Editing an antibody Fv against a polyketide cyclase/dehydrase

The target is a polyketide cyclase/dehydrase from Asticcacaulis: MALKVEKRIGIQTPVDTVYEILQDIEGWVQWSPIHKEAKGKLGFGAPVRFMEHYEGLGDWEINGFVSDWSPLSHIHIGVPKKFYEGSLIRFYELNILSDTACDFAIGAQFSGFLSEREGKKYRSYLREGFAKFAEALKAKAEGTI

The starting Fv, numbered sequentially along its heavy (H:) and light (L:) chains: VH: QVQLVQSGAEVKKPGSSVKVSCKASGGLFRKHPTSWVRQAPGQGLEWMGWILAALGMTNYAQKFQGRVIITADESSNTAYMELNSLKSEDTAVYYCAKTIKRTIPGEYGNTLRIIEIWGQGTMVTVSS VL: DIVLTQTPLSLPVSLGDQASISCRSSQSLLNYNGNSNLHWYLQKPGQSPKLLIYKVSNRESGVPDRFSGSGSGTDFTLKISRVEAEDLGVYFCSQDHTPLITTFGAGTKLELK

Predicted complex (target, then binder):
């Protein structure tokens, strides 16, 4: 059983607009309020690195890789852990609502006892940071139309 | 409900080219991938490639790289597959198809990318 | 591209038999999340292929429970516990492990003895 920490937001733009912002990972530092660093390029298995900041928690480093993605649909970042620590996936999901609207979700999925315990400990901070990310993404997407 | 209607059967000589069309009705044509898959008589399915019209993205199977060109015309909701330098072994039924995203409830990483909606097929016969 | 090898290519059966079809991948299909993007289709004569099993073991809606899929890594199996006449046709495995690329197995023809 996995622990999921997630925030969703409706965005009043075509999904293409949001995807073009999200796929430019290194551009996230320009608009994301939680990213101090964002490095990587979409490609199956390609490395991705984030230095994130969560109010009340501090800095959180992610060293992962693109574990799955489909254009206009989703980006998943797998974070390697030792076998006894479980697993962590960061996810960014898009759903088409209409030609002019889409739904966006950002989150983390913690699997395995130790990983889930870590997730439970930090989930309120993560939810707040994810909400800030989602709001900023919405503002950037809607402001560029 | 998305429906895919393909152009009619063609007879071609070796060395020539064929261009098969696939017109979509309903749905969000430009934002869902259109794949091309062929099936020679009595043989299995061969995925040739796909196009995502909204982003102008294409990807081709290695076997067909350099011989296949997949394009789309968003104004007419039509995708095209052109296969060049035809040989007798290119005789096949050519299908266009749409990949449908499904989110499997529960856990992320279960998003499904499968080919679910198929056109009626276009027979291309290559003979001298 | 990832090659899928199906065995057998032809599987003659009597109605009521159990049938087993193998699909072997040229490389592991194990995703980071523990799933594999390995699917099974049935193509009946004169029809387009139809999805039976997605992500190794999940039955598509309307598919009878006599169909089951299993496997991991490079080795995958489709089983039919009791073959019925409507099950005859050609079975294909497919994969999209590498995003943006799909491949199919050569097919297994399930036919009456």
């Amino acid at each position: 059983m996995a622990l999921k920490v997630e925030k969703r937001i409706g965005i009043q733009t075509p999904v293409d607009t949001v995807y073009e912002i999200l796929q430019d990972i290194e551009g996230w530092v320009q608009w994301s309020p939680i990213h101090k660093e964002a490095k990587g390029k979409l490609g199956f298995g390609a490395p991705v690195r984030f230095m994130e900041h969560y109010e009340g928690l501090g800095d959180w480093e992610i060293n992962g890789f693109v574990s799955d993605w489909s254009p206009l649909s989703h980006i998943h970042i797998g974070v390697p852990k030792k076998f006894y620590e479980g697993s962590l996936i960061r996810f960014y999901e898009l759903n088409i609502l209409s030609d002019t609207a889409c739904d966006f979700a950002i989150g983390a999925q913690f699997s395995g006892f130790l990983s889930e315990r870590e997730g439970k400990k930090y989930r309120s901070y993560l939810r707040e940071g994810f909400a800030k990310f989602a709001e900023a993404l919405k503002a950037k997407a809607e402001g560029t139309i | 409900q998305v429906q895919l209607v393909q152009s009619g059967a063609e007879v071609k000589k070796p060395g020539s080219s064929v261009k098969v069309s696939c017109k979509a009705s309903g749905g969000l044509f430009r934002k869902h991938p259109t794949s091309w898959v062929r099936q020679a008589p009595g043989q299995g399915l061969e995925w040739m490639g796909w196009i995502l019209a909204a982003l102008g993205m294409t990807n081709y199977a290695q076997k067909f790289q350099g011989r296949v060109i997949i394009t789309a015309d968003e104004s007419s909701n039509t995708a095209y597959m052109e296969l060049n330098s035809l040989k007798s072994e290119d005789t096949a039924v050519y299908y266009c198809a749409k990949t449908i995203k499904r989110t499997i409830p529960g856990e992320y990483g279960n998003t499904l990318r499968i080919i679910e909606i198929w056109g009626q097929g276009t027979m291309v016969t290559v003979s001298s | 591209d990832i090659v899928l090898t199906q065995t057998p290519l032809s599987l003659p059966v009597s109605l009521g038999d159990q049938a087993s079809i193998s699909c072997r991948s040229s490389q592991s299909l194990l995703n980071y999340n523990g799933n594999s993007n390995l699917h099974w289709y049935l193509q009946k004569p004169g029809q387009s292929p139809k999805l039976l099993i997605y992500k190794v073991s999940n039955r598509e809606s309307g598919v009878p429970d006599r169909f089951s899929g299993s496997g991991s890594g490079t080795d995958f199996t489709l089983k039919i516990s009791r073959v019925e006449a409507e099950d005859l046709g050609v079975y294909f495995c497919s994969q999209d492990h590498t995003p943006l690329i799909t491949t199919f197995g050569a097919g297994t023809k399930l036919e009456l003895k």

All structures and binding outcomes here are computed predictions, not measurements.

1. What happens when H:G109T, L:Y32R and L:P99M come together? H:G109 grazes H76 (residues without a prefix are the target's), and L:P99 rests on F44 and W69. L:Y32 lies against F65, G78, V79, S87 and I89 and hydrogen-bonds to the V79 backbone. Predicted affinity decreases sharply, so the starting design remains the reference, the best so far. The variant has no reliable placement on the target, and this round cannot separate the edits.

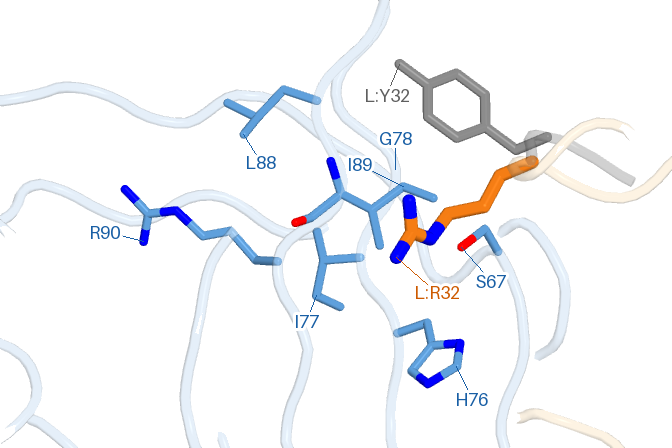
L:Y32R laid onto the earlier pose near S67, G78 and I89, with the old side chain gray, the new one orange and target residues blue. The close-ups each come from a single predicted structure, whose polar contacts are dashed; a bond that most other predictions lack is treated as absent in the text.

2. Does shortening an acid with H:E107D matter? The glutamate, in CDR-H3, only brushes Q109. The edit is predicted to be harmless, and the reference stays. The aspartate forms a salt bridge with K4, which may be too exposed to water to add much.

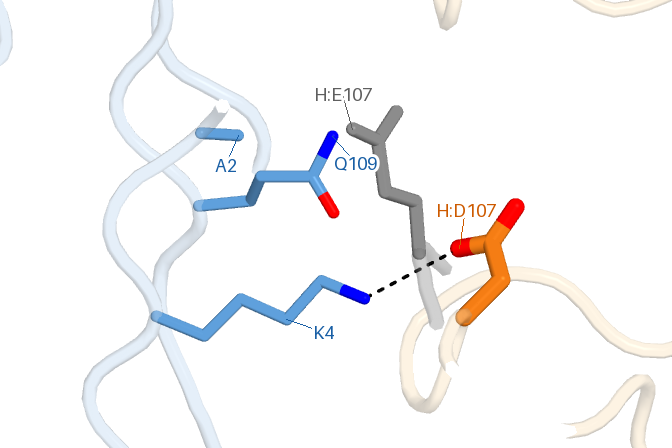
H:E107D with A2, K4 and Q109.

3. What does H:G109T do alone? This CDR-H3 glycine makes only a glancing contact with H76. The result is a predicted gain, and the edit enters the reference. Threonine sits against I89, F91 and Q109 and hydrogen-bonds to Q109, while H:Y108 loses its contacts with K4 and Q109. The small side chain probably fills space that glycine leaves empty, which points to the light-chain edits as the trouble in round 1.

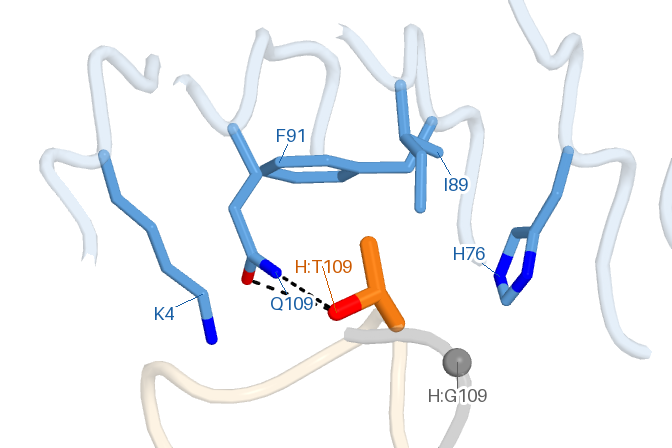
H:G109T with H76, I89, F91 and Q109.

4. How does an aromatic ring fare with L:L100F? The leucine, in CDR-L3, leans on W69 and P71. Predicted affinity is about unchanged, and the reference keeps leucine. Phenylalanine meets the same residues, suggesting that either hydrophobic side chain covers this patch adequately.

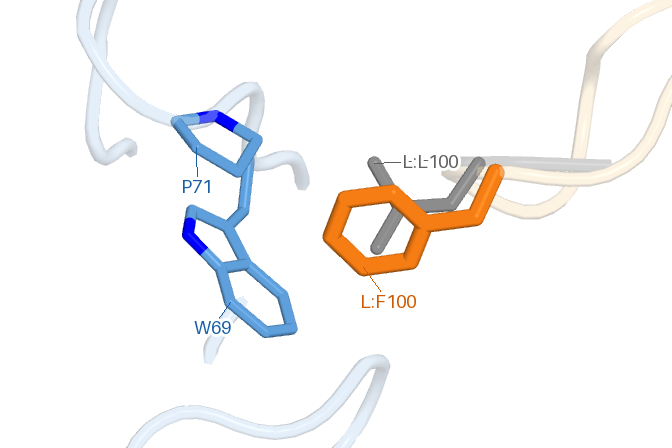
L:L100F with W69 and P71.

5. What comes of combining H:R30M, H:H32D and H:L55T? In CDR-H1, H:R30 forms a salt bridge with D16 and H:H32 skims I96; in CDR-H2, H:L55 contacts Y19 and L72. The set is predicted to be very harmful and is dropped. No dependable pose emerges. Removing a positive charge and adding a negative one may disfavor binding near D16, and threonine offers less hydrophobic surface, but no single edit can be blamed.

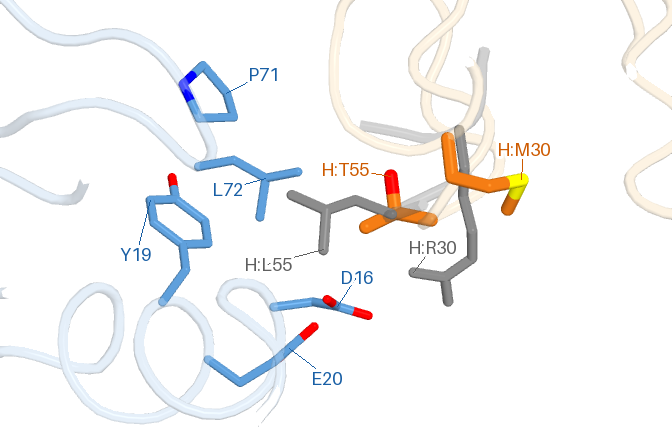
H:L55T and H:R30M laid onto the earlier pose near D16, Y19 and L72.

6. What is the effect of removing a charge with H:R113M? This CDR-H3 arginine pairs with D68. By the model, the variant is far less likely to bind, so arginine stays. There is no trustworthy complex to inspect, but methionine keeps much of the length without the charge or hydrogen-bond donors, so the lost salt bridge is the likely cause.

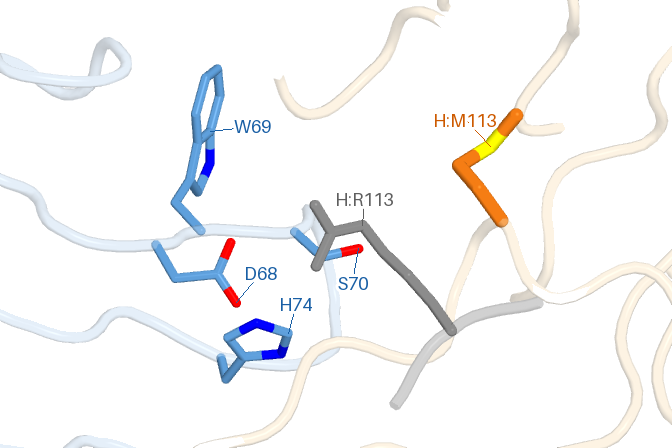
H:R113M laid onto the earlier pose near D68, W69 and S70.

7. Can serine stand in for tyrosine with L:Y32S? In the reference, this CDR-L1 residue lies across F65, S67, G78, S87 and I89 and hydrogen-bonds to the V79 backbone. The predicted loss is large, and the reference holds. The model cannot place the variant with confidence. Serine retains a hydroxyl but presumably can neither cover the patch nor reach V79.

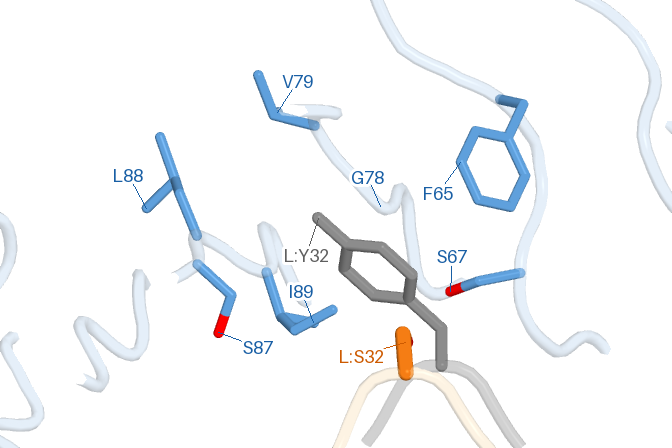
L:Y32S with F65, G78, V79 and I89.

8. How about H:H32W, H:G106L and L:Y32H together? H:H32 grazes I96, the H:G106 backbone hydrogen-bonds to K4, and L:Y32 covers the patch just described. Predicted affinity decreases steeply, and none is kept. The pose is uncertain. Histidine's smaller, more polar ring may be a poor substitute for tyrosine, consistent with round 7, although the bulkier heavy-chain residues could also contribute.

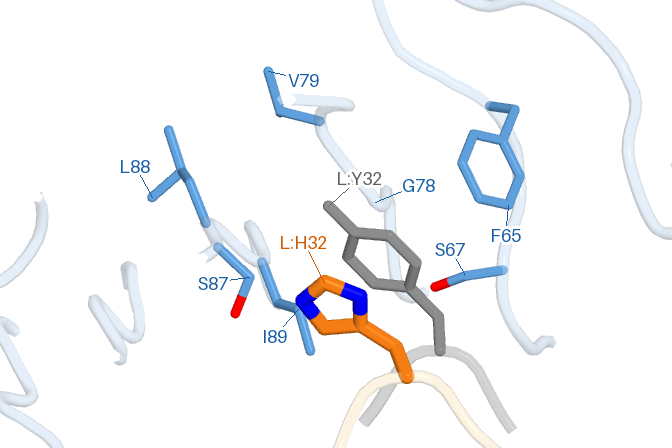
L:Y32H laid onto the earlier pose near F65, V79 and I89.

9. What does adding a charge with H:L55R do? The leucine rests against Y19 and L72. The edit is predicted to be harmful and is left behind. Arginine keeps those partners and adds a salt bridge with E20, but H:K31 loses its hydrogen bond to the D99 backbone and L:H97 its packing against F44. The new ion pair apparently does not repay those losses and the cost of partly burying a charge.

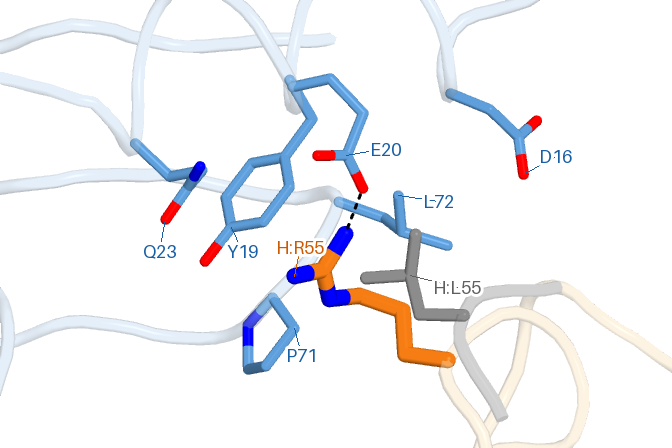
H:L55R with Y19, E20 and L72.

10. What follows from H:K101R, H:Y108D and L:N33Y? H:K101 pairs with E93 and hydrogen-bonds to S73 and the L94 backbone. H:Y108 lies against E6, F91, E93 and A105, with hydrogen bonds to R8 and H76, while L:N33 just reaches I89. Predicted affinity increases, and all three join the reference. H:R101 has no stable partner, the H:D108 backbone hydrogen-bonds to K4, and L:Y33 settles against D68, H76 and I89, hydrogen-bonding to S67 and H76. The new tyrosine may offset the contacts CDR-H3 gives up, but the gain belongs to the set.

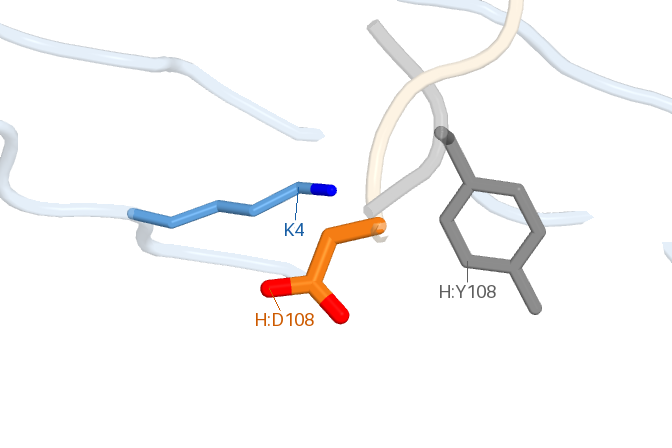
H:Y108D near K4, with the old binder laid onto the new pose.

11. Does L:H97R change anything? This CDR-L3 histidine now makes only faint contact with F44. The edit is predicted to be helpful and is carried into the reference. Arginine lies along F44, hydrogen-bonds to the S67 backbone and forms a salt bridge with D68. Its long stem and charged tip seem well matched to an aromatic ring beside an acid. H:R102, H:N110 and H:R113 also gain hydrogen bonds, though L:Y33 loses its bond to H76.

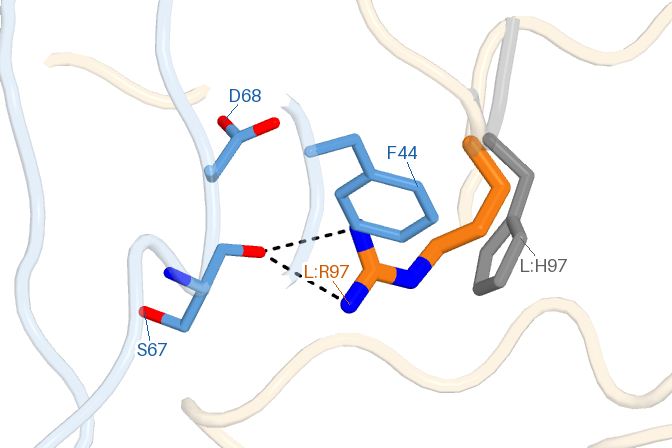
L:H97R with F44, S67 and D68.

12. What do the larger side chains of H:T103F, H:P105Y and L:T98Q bring? Neither heavy-chain residue has a steady target partner, and L:T98 brushes F44. They bring a large predicted loss, and the reference stands. H:F103 meets N95, H:Y105 meets R8 and N95, and L:Q98 finds no lasting contact. Meanwhile, H:K31 and H:R102 lose hydrogen bonds to the target backbone, so the added bulk may displace more useful interactions.

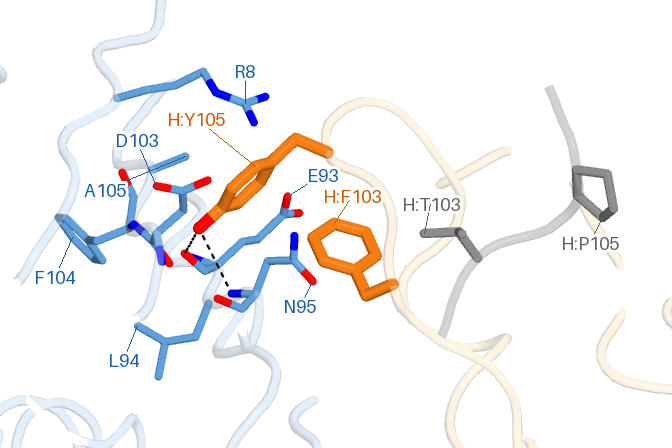
H:P105Y and H:T103F near R8 and N95, with the old binder laid onto the new pose.

13. How does the small enlargement H:A54V play out? This CDR-H2 alanine touches D16. The variant is about as likely to bind, by the model, so alanine stays. Valine also touches D16, while the salt bridge from H:R30 to D16 disappears. Extra hydrophobic surface probably has little to gain beside an acid.

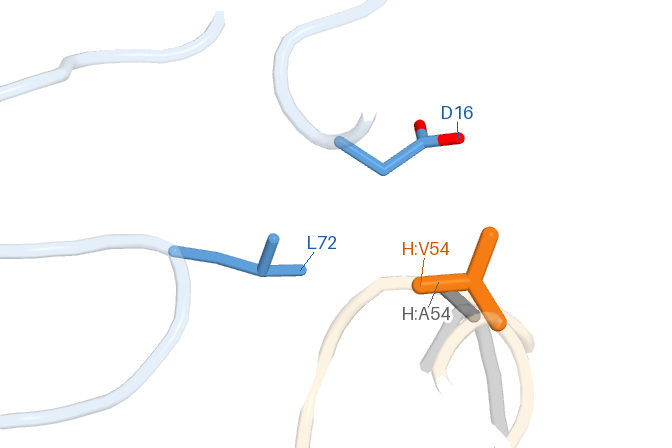
H:A54V with D16 and L72.

14. What about H:K31R, H:H32K and L:P99Y? H:K31 contacts V15 and I96, pairs with D16 and hydrogen-bonds to the D99 backbone. H:H32 skims I96, and L:P99 sits on F44 and W69. Predicted affinity decreases, and the edits are discarded. H:R31 pairs with D16 and D99, H:K32 still only skims I96, and L:Y99 keeps F44 but not W69. The pose shifts and H:R102 loses its hold on L72, S73 and L94, which may outweigh the added salt bridge.

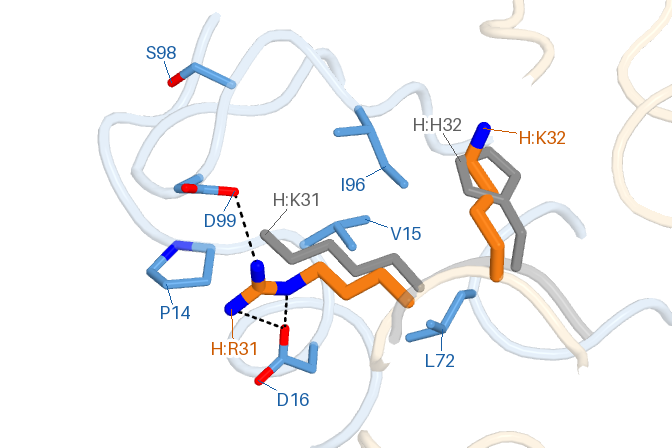
H:K31R and H:H32K with D16, I96 and D99.

The best design is the reference from round 11, which carries H:K101R, H:Y108D, H:G109T, L:N33Y and L:H97R. It has a confidently modelled interface and a large predicted gain over the start: VH: QVQLVQSGAEVKKPGSSVKVSCKASGGLFRKHPTSWVRQAPGQGLEWMGWILAALGMTNYAQKFQGRVIITADESSNTAYMELNSLKSEDTAVYYCAKTIRRTIPGEDTNTLRIIEIWGQGTMVTVSS VL: DIVLTQTPLSLPVSLGDQASISCRSSQSLLNYYGNSNLHWYLQKPGQSPKLLIYKVSNRESGVPDRFSGSGSGTDFTLKISRVEAEDLGVYFCSQDRTPLITTFGAGTKLELK

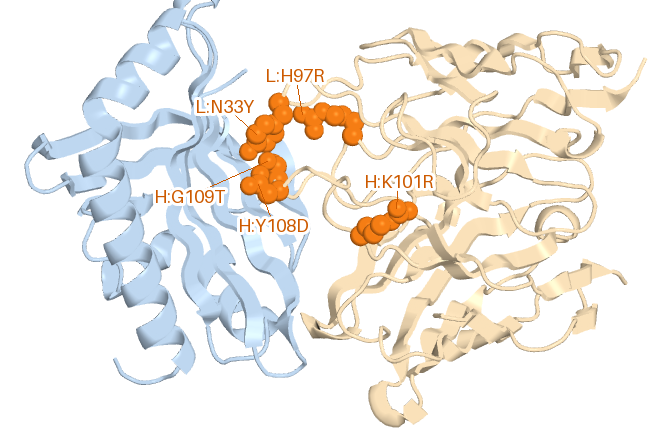
The whole final complex, with the target pale blue, the binder pale orange and side chains that differ from the start as orange spheres.

The predictions favor arginines at H:113 and L:97 around D68, and a tyrosine at L:32 that covers the F65 and I89 patch and reaches the V79 backbone. They also prefer threonine to glycine at H:109. Single edits support each of these, whereas L:Y33, H:R101 and H:D108 are supported only as a group.

The modelled interface also relies on hydrophobic side chains at H:52, H:55, H:57, L:99 and L:100 over Y19, F44, W69, P71 and L72. Basic residues at H:30 and H:31 face D16, and H:R102 and H:N110 hydrogen-bond to the target backbone around S73 and L94.

The predictions argue against shrinking L:Y32, neutralizing H:R113 or putting arginine at H:55. New salt bridges and aromatic contacts are not enough by themselves, and the variants that add them while loosening the backbone hydrogen bonds of H:K31 or H:R102 are predicted to bind less well.